# Fitting a nanobody to a HicB antitoxin

The surface this nanobody covers combines one face of a helix with neighbouring strands and loops. It belongs to a bacterial HicB family antitoxin from a type II toxin-antitoxin system.

Target sequence: MKLRDQYLKIVEWSEEDLCYVGSIPGWIGACCHGEEEQKVYRELCQILDEWIELYQQDGKPLPRATAGKS

Starting nanobody: EVQLVESGGGLVQPGGSLTLSCAASGSDSIFNYMAWYRQAPGKKRELVAGITFLGRASYMDSVKGRFTISRDNAKNSVYLQMNSLRAEDTAVYYCAAAVLGGAGWDYWGQGTLVTVSS

Predicted complex (target, then binder):
Amino acid sequence: MKLRDQYLKIVEWSEEDLCYVGSIPGWIGACCHGEEEQKVYRELCQILDEWIELYQQDGKPLPRATAGKS
Amino acid sequence: EVQLVESGGGLVQPGGSLTLSCAASGSDSIFNYMAWYRQAPGKKRELVAGITFLGRASYMDSVKGRFTISRDNAKNSVYLQMNSLRAEDTAVYYCAAAVLGGAGWDYWGQGTLVTVSS
């Protein structure tokens, strides 16, 4: 299980933006967009991995998990 | 109070280039995601390109390979390099910013006009 699996990821159509928007609720927020939801989801996963790495490099605890209950 | 100010718009011939700039002032917040939108006459506003705090860029398909978004986190600035401009790129271009942990687009600029015409 990857660390990013512990966080809820949302890809939703935005009528205001006329595209799909990727977001990490409760932490990063809206952080990518695109015309194809599958591509947005892939980018959202990559962005989340980058933020996890940044927190770990800074010695910061990761936010509480929002998904991937075990 | 945060203000986003766009600049760099103007009249350019098809195939030409422009660089748009957007500077944020009055903010101590980290802008997690900054973006360029555009609105052509009689059309809805559309999201053109966005860039994360860590420098990951995303583009709408119609501008990929022609437009490049970049940012300078020290200046709270975002840029849009537009190459190979076409008539359909004519629009008012808006800068938008979302703060880390915010709810959508927290700040918007007033826009800069780009006209692509021969």
């Amino acid at each position: 299980m990857k660390l990013r699996d512990q966080y809820l990821k949302i890809v939703e159509w935005s009528e205001e933006d006329l595209c799909y928007v990727g977001s990490i609720p409760g932490w990063i927020g809206a952080c990518c967009h695109g015309e194809e939801e599958q591509k947005v989801y892939r980018e959202l996963c990559q962005i989340l991995d980058e933020w996890i790495e940044l927190y770990q490099q800074d010695g910061k605890p990761l936010p509480r998990a929002t998904a991937g209950k075990s | 109070e945060v203000q986003l100010v766009e600049s760099g718009g103007g009249l350019v011939q098809p195939g030409g280039s422009l660089t748009l700039s957007c500077a944020a002032s009055g903010s101590d917040s980290i802008f997690n995601y900054m973006a360029w939108y555009r609105q052509a006459p009689g059309k809805k506003r559309e999201l053109v390109a966005g860039i994360t705090f860590l420098g990951r860029a995303s583009y709408m398909d119609s501008v990929k390979g022609r437009f490049t978004i970049s940012r300078d986190n020290a200046k709270n600035s975002v840029y849009l390099q537009m190459n190979s401009l076409r008539a359909e790129d004519t629009a008012v271009y808006y800068c938008a910013a979302a703060v880390l942990g915010g709810a959508g687009w927290d700040y918007w600029g007033q826009g800069t006009l780009v006209t692509v015409s021969s």

No experiment stands behind these structures or outcomes; all are computed predictions. Numbering runs sequentially along each chain, not by an antibody scheme. Every mutation is in the binder, and each mutant is built from and compared with the current lead, the best design so far. Initially that is the starting nanobody, which has no reliably placed position on the target.

## Arginine in place of Tyr33, isoleucine in place of Leu54, aspartate in place of Leu100

These residues sit in the binding loops CDR1, CDR2 and CDR3, respectively, with unknown contacts. If we introduce all three mutations, should we expect improvement?

Result: No, expect a decline. The binder's placement remains uncertain, so contacts cannot explain why.

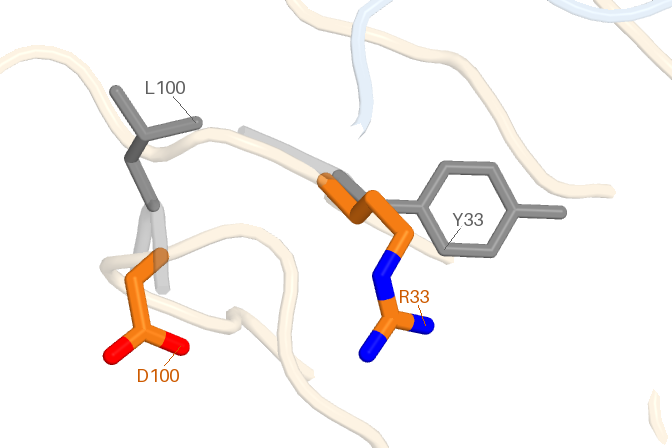
Arginine in place of Tyr33 and aspartate in place of Leu100, with the old binder overlaid on the new pose (old side chains gray, new orange, target residues blue, though none is near enough here). In every panel, a dashed line is a polar contact in that particular model; the text goes by what most predictions agree on, which may be fewer bonds.

## Aspartate in place of Trp105

Trp105 lies in CDR3 and has no established partner. Is the effect of aspartate on affinity enhancing, neutral or detrimental?

Result: Detrimental, by prediction. A large aromatic becomes a small acid, but no dependable structure shows what that costs.

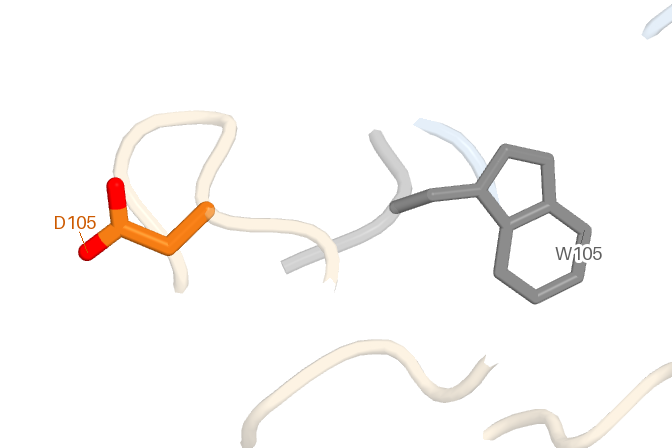
Aspartate in place of Trp105, with the old binder overlaid on the new pose and no target residue near enough to draw.

## Isoleucine in place of Ser58, glutamate in place of Gly101, glutamine in place of Gly102

Ser58 is in CDR2 and both glycines are in CDR3, their contacts undefined. Could you say whether these mutations favour binding?

Result: No, they are predicted to be unfavourable. No clear binding mode emerges. Losing glycines may restrict the loop, but that is conjecture.

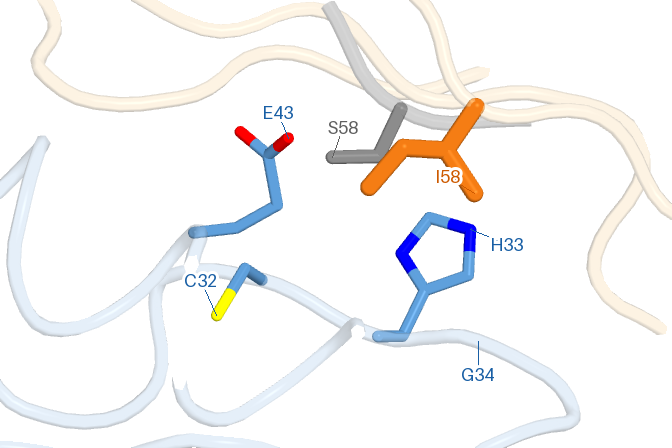
Isoleucine in place of Ser58, with target Cys32, His33, Gly34 and Glu43.

## Serine in place of Asn32, valine in place of Tyr33, leucine in place of Ser58

Two CDR1 side chains shrink and one in CDR2 grows, none with known partners. Does this weaken or strengthen the grip?

Result: It weakens the predicted grip. Placement is still unresolved, and the starting nanobody remains the current lead.

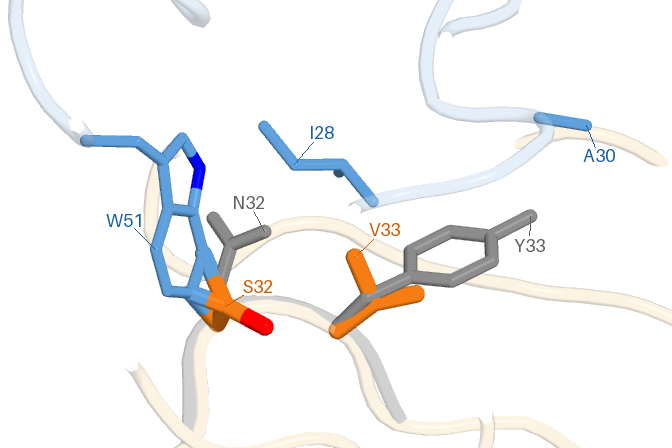
Serine in place of Asn32 and valine in place of Tyr33, with the old binder overlaid on the new pose beside target Ile28, Ala30 and Trp51.

## Phenylalanine in place of Leu54

The binder's Leu54, in CDR2, has no assignable contacts. If we swap in phenylalanine, does the binder hold on any differently?

Result: Yes, it is predicted to hold on better. The binder now has a credible position, with Phe54 against Glu50 and Trp51 of the target helix. A flat, nonpolar ring probably fits beside the tryptophan better than a branched chain does. This mutant becomes the current lead.

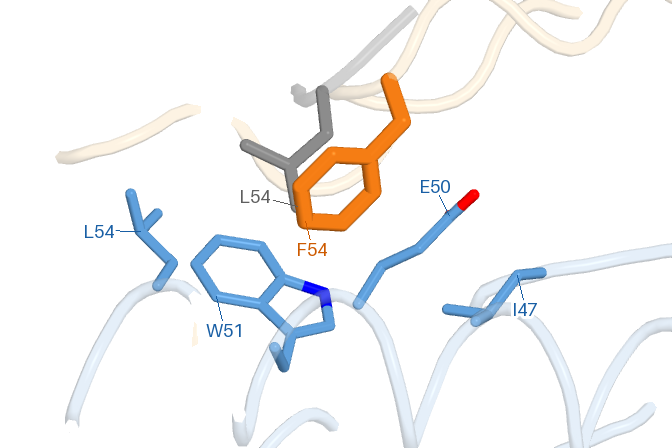
Phenylalanine in place of Leu54, with target Ile47, Glu50, Trp51 and Leu54.

## Glutamine in place of Asn32

In CDR1, Asn32 hydrogen-bonds to the backbone of target Ile28 and Ala30 and rests against that isoleucine. Does glutamine strengthen the hold?

Result: Yes, it strengthens predicted binding. Gln32 keeps those contacts and also reaches target Trp51, apparently because it offers the same amide on a chain one carbon longer. Elsewhere, binder Arg56 meets target Ile47, and binder Met60 meets target Glu35. The mutation is carried forward.

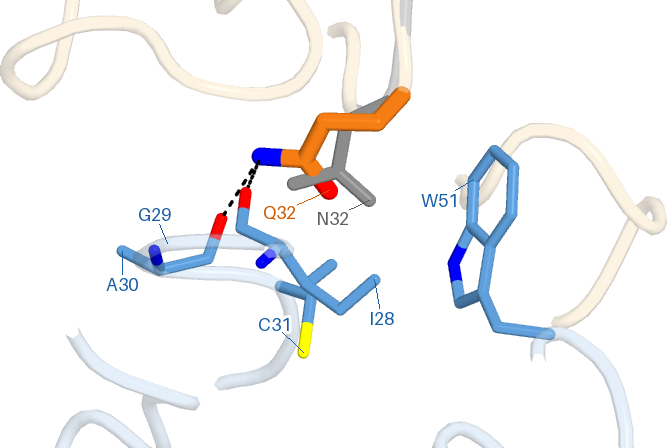
Glutamine in place of Asn32, with target Ile28, Ala30 and Trp51.

## Leucine in place of Gln32

Gln32 bonds to the target backbone while touching target Ile28 and Trp51. If we introduce leucine, should we expect improvement?

Result: No, expect a steep decline. The binder loses its well-defined position. Leucine's side chain cannot form hydrogen bonds, which suggests that nonpolar bulk alone is insufficient against this strand.

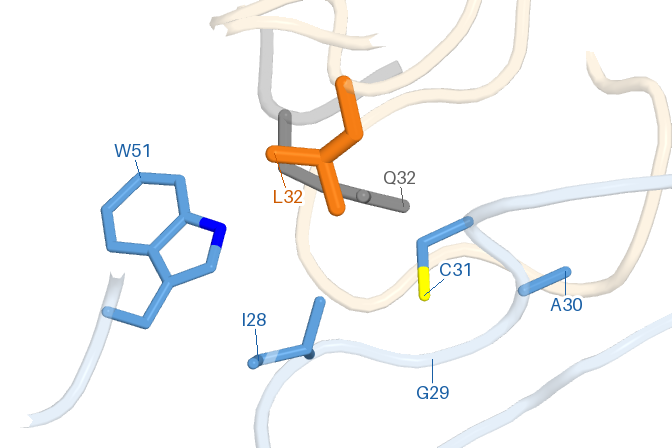
Leucine in place of Gln32, with target Ile28, Ala30 and Trp51.

## Isoleucine in place of Phe54

In the current lead, Phe54 lies against target Glu50, Trp51 and Leu54. How would you classify isoleucine here: enhancing, neutral or detrimental?

Result: Strongly detrimental to predicted affinity, with no trustworthy placement. Isoleucine is hydrophobic too, so the ring's shape and reach probably matter.

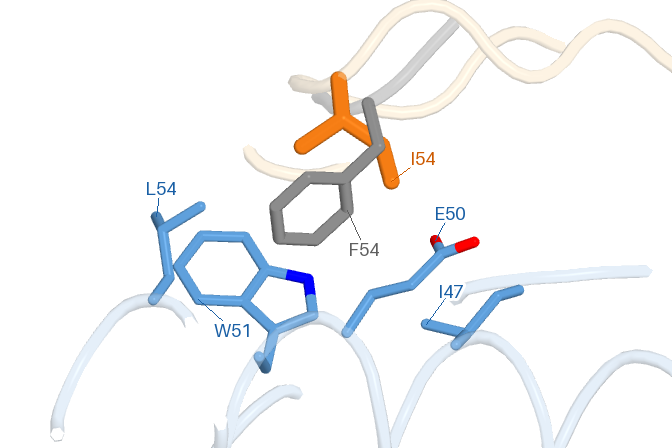
Isoleucine in place of Phe54, with target Glu50, Trp51 and Leu54.

## Phenylalanine in place of Tyr33, leucine in place of Phe54

Tyr33 touches target Cys31 and Cys32 and hydrogen-bonds to target His33, while Phe54 covers the helix. Is this pair of mutations favourable?

Result: No, it is predicted to be very unfavourable. The complex becomes uncertain. A hydroxyl and a helpful ring disappear together, so this mutant cannot separate their effects.

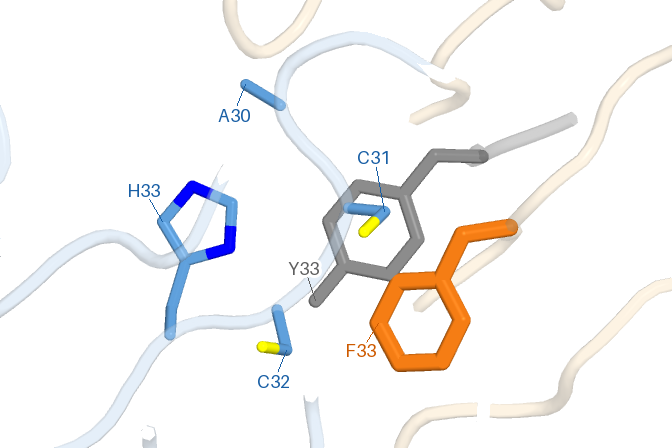
Phenylalanine in place of Tyr33, with target Cys31, Cys32 and His33.

## Histidine in place of Arg56

In CDR2, Arg56 lies along target Gln46 and Ile47, hydrogen-bonds to the former and forms a salt bridge with target Glu50. Does histidine weaken or strengthen the grip?

Result: It weakens the modelled grip. His56 only grazes target Gln46, and binder Met60 loses contact with target Cys19 and Glu35. Shorter and mostly uncharged, histidine probably cannot replace the salt bridge.

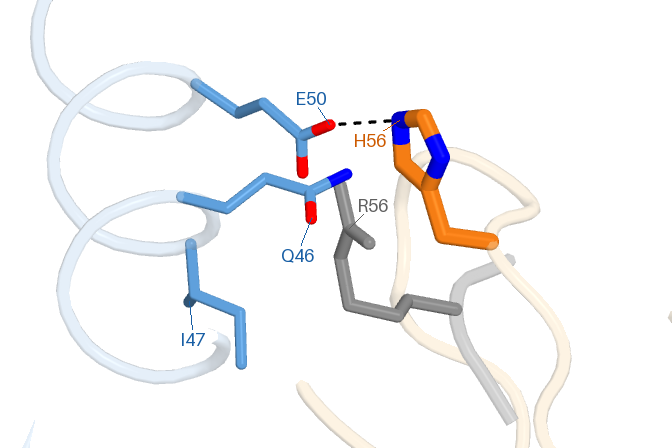
Histidine in place of Arg56, with target Gln46, Ile47 and Glu50.

## Tyrosine in place of Phe54

This mutation adds a hydroxyl to the ring that meets target Glu50, Trp51 and Leu54. Does the binder hold on any differently?

Result: Yes, its predicted hold is far weaker. Of those partners, Tyr54 keeps only target Leu54. Binder Leu47 gains contact with target Cys19, and binder Arg56 a salt bridge to target Glu43, without making up the loss. The site seems to accommodate the hydroxyl's bulk or polarity poorly.

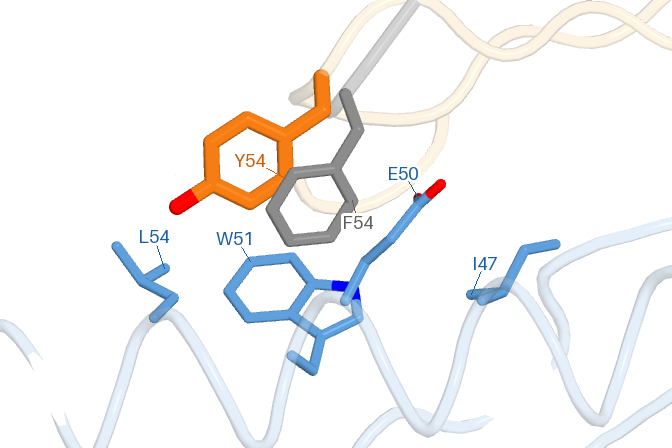
Tyrosine in place of Phe54, with target Glu50, Trp51 and Leu54.

## Isoleucine in place of Phe54, threonine in place of Val99, glutamate in place of Leu100

Phe54 sits on the helix. In CDR3, Val99 brushes target Ile28, and Leu100 nestles against target Trp27, Ile28 and Trp51. Do these mutations strengthen the hold?

Result: No, predicted binding gets much weaker, and the binder cannot be placed reliably. Isoleucine at 54 is already damaging alone; a charge facing the hydrophobic patch may add to the harm.

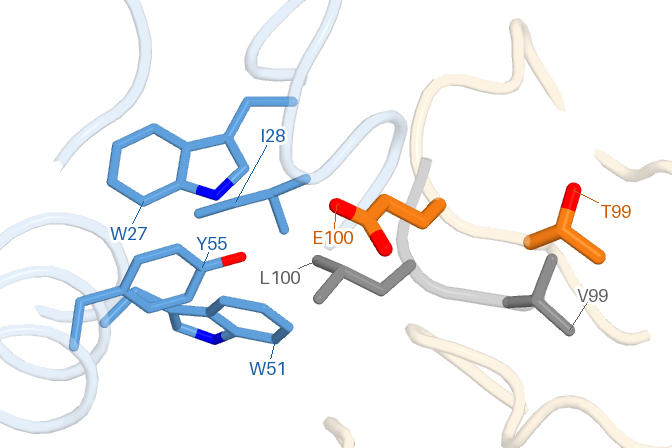
Threonine in place of Val99 and glutamate in place of Leu100, with target Trp27, Ile28, Trp51 and Tyr55.

## Phenylalanine in place of Tyr33

Tyr33 contacts target Cys31 and Cys32 and bonds to target His33. If we remove only its hydroxyl, should we expect improvement?

Result: No, expect a large decline. Even with the ring retained, no dependable arrangement remains. The hydrogen bond to target His33 is therefore likely to be an important anchor.

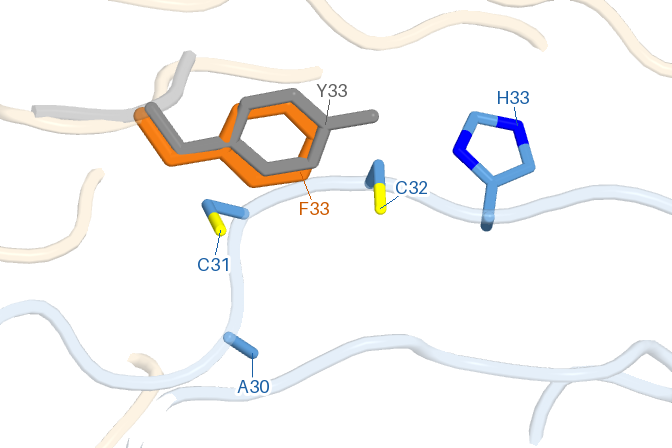
Phenylalanine in place of Tyr33, with target Ala30, Cys31, Cys32 and His33.

## Isoleucine in place of Asp28, asparagine in place of Gln32, leucine in place of Phe54

Asp28, in CDR1, has no persistent partner, whereas Gln32 bonds to the target backbone and Phe54 meets the helix. Is the combination enhancing, neutral or detrimental?

Result: Severely detrimental, by prediction, with the placement again uncertain. Two earlier gains are reversed, which could explain the loss without any contribution from position 28.

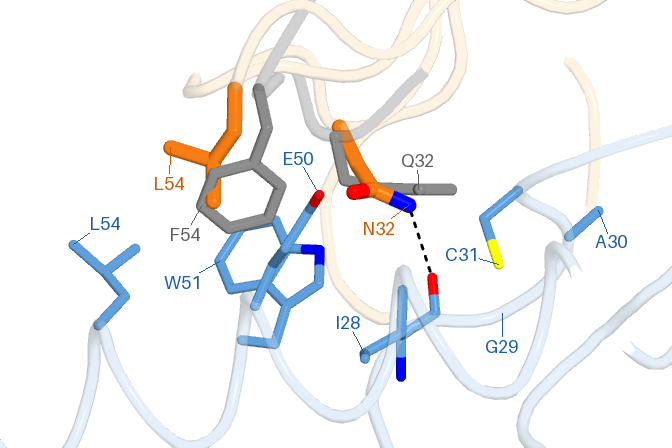
Asparagine in place of Gln32 and leucine in place of Phe54, with target Ile28, Ala30, Glu50 and Trp51.

## Lysine in place of Gln32, tyrosine in place of both Ser58 and Gly101

Gln32 bonds to target Ile28 and Ala30, Ser58 touches target His33, and Gly101 shares a backbone hydrogen bond with target Trp27. Could you say whether these mutations are favourable?

Result: No, they are computed to be highly unfavourable. No convincing complex remains. Lysine cannot reproduce an amide's bonding, and replacing glycine may distort CDR3, but no single mutation can be blamed.

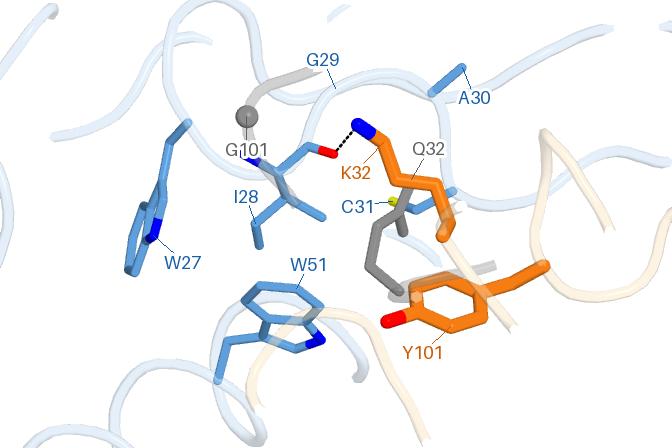
Lysine in place of Gln32 and tyrosine in place of Gly101, with target Trp27, Ile28, Ala30 and Trp51.

## Isoleucine in place of Phe31, alanine in place of Gly50, asparagine in place of Ser58

Phe31, in CDR1, makes no lasting contact. In CDR2, Gly50 skims target His33 and Ser58 rests against it. Do the mutations weaken or strengthen the grip?

Result: They greatly strengthen the predicted grip. Asn58 hydrogen-bonds to target Glu43, while Ile31 and Ala50 have no consistent partners. Binder Ile30 now reaches target Trp51, and binder Tyr33 adds contact with target Ala30 and a hydrogen bond to the backbone of target His33. Binder Met60 and Asp61 lose their packing against target Glu35, and Met60 also leaves target Cys19.

The binder may be settling more snugly, though the credit cannot be divided. All three mutations enter the current lead.

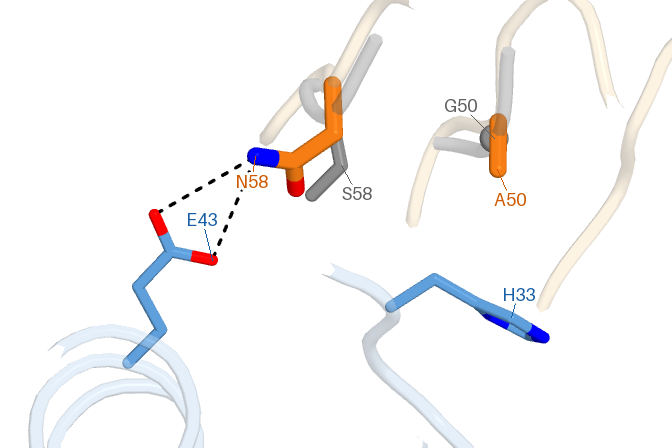
Alanine in place of Gly50 and asparagine in place of Ser58, with target His33 and Glu43.

## Aspartate in place of Ile30, glutamate in place of Leu100

Both binder residues touch target Trp51, and Leu100 also meets target Ile28. If we swap in two acids, does the binder hold on differently?

Result: Yes, it loses much of its predicted hold, along with any clear placement. Burying charges against this nonpolar patch is probably costly, although neither mutation is tested alone.

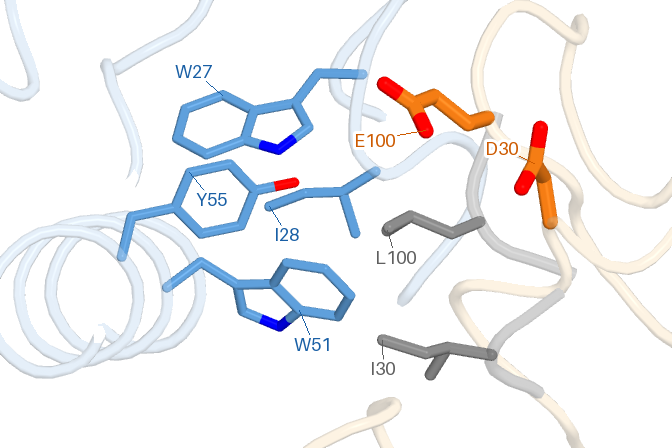
Aspartate in place of Ile30 and glutamate in place of Leu100, with target Trp27, Ile28, Trp51 and Tyr55.

## Arginine in place of Tyr33, isoleucine in place of Phe54

Tyr33 now spans target Ala30 through His33, bonding to the histidine's side chain and backbone. Phe54 covers target Glu50, Trp51 and Leu54. Do these replacements strengthen the hold?

Result: No, modelled binding gets far weaker. Arg33 keeps only target Cys32, and Ile54 only target Glu50. Binder Phe53 gains contact with target Leu54, while binder Thr52 loses target Ile47. Removing both rings plausibly leaves the strand and helix poorly covered.

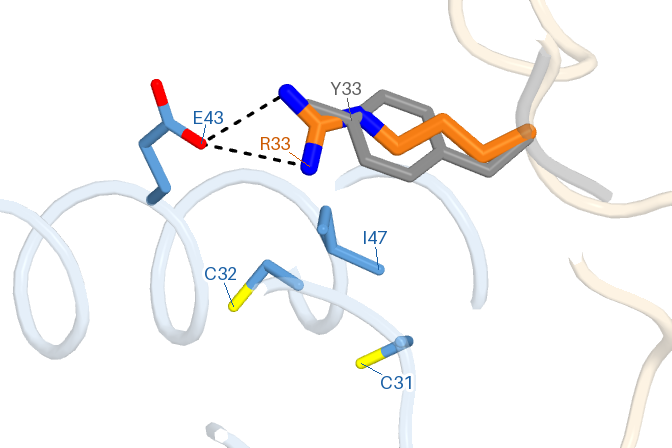
Arginine in place of Tyr33, with the old binder overlaid on the new pose beside target Cys31, Cys32, Glu43 and Ile47.

## Tyrosine in place of Asn58, leucine in place of Val99

Asn58 hydrogen-bonds to target Glu43, and Val99 just reaches target Ile28. If we introduce both mutations, should we expect improvement?

Result: Yes, improvement is expected. Tyr58 lies against target His33 and Gly34 and hydrogen-bonds to target Glu35, while Leu99 still only grazes target Ile28. Binder Leu47 gains contact with target Asp17, and binder Trp105 loses target His33. Tyrosine's broader contact is a plausible explanation, but its effect is not isolated. Both mutations are kept.

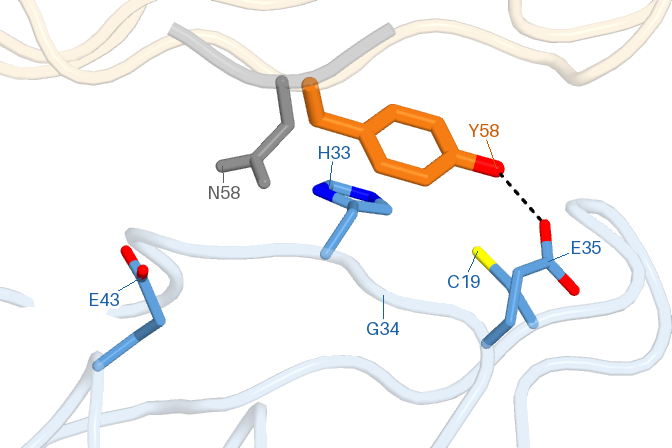
Tyrosine in place of Asn58, with target His33, Gly34, Glu35 and Glu43.

## Which design comes out best?

This last mutant is the best overall, with far better predicted binding than the start. It carries isoleucine in place of Phe31, glutamine in place of Asn32, alanine in place of Gly50, phenylalanine in place of Leu54, tyrosine in place of Ser58 and leucine in place of Val99.

Final sequence: EVQLVESGGGLVQPGGSLTLSCAASGSDSIIQYMAWYRQAPGKKRELVAAITFFGRAYYMDSVKGRFTISRDNAKNSVYLQMNSLRAEDTAVYYCAAALLGGAGWDYWGQGTLVTVSS

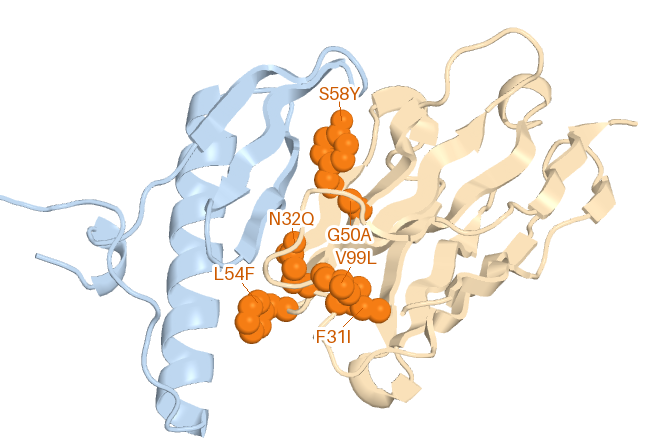
The whole final complex, with the target pale blue, the binder pale orange and side chains that differ from the start as orange spheres.

## What does this target want from a binder?

The predictions favour nonpolar cover around target Trp51, supplied by binder Ile30, Phe53, Phe54 and Leu100. The evidence is clearest at position 54, where phenylalanine outperforms leucine, isoleucine and tyrosine.

Along the target strand, they favour well-placed hydrogen bonds: glutamine at binder position 32 to reach the backbone, and tyrosine at 33 with its hydroxyl intact. Binder Gly101 adds backbone bonds to target Trp27 and Ile28. On the helix, a long, positive arginine at binder position 56 suits target Glu50. Binder Tyr58 extends the interface, though its support comes from a combined mutant. The binder's framework also contributes, with Tyr37 bonding to target Asp17 and Arg45 pairing with target Glu16, neither tested by mutation.

The predictions argue against acids facing the hydrophobic patch, losing the amide at binder position 32, or trading arginine for histidine at 56. They also caution against treating aromatic residues as interchangeable: the hydroxyl that is favoured at binder position 33 is strongly disfavoured at 54.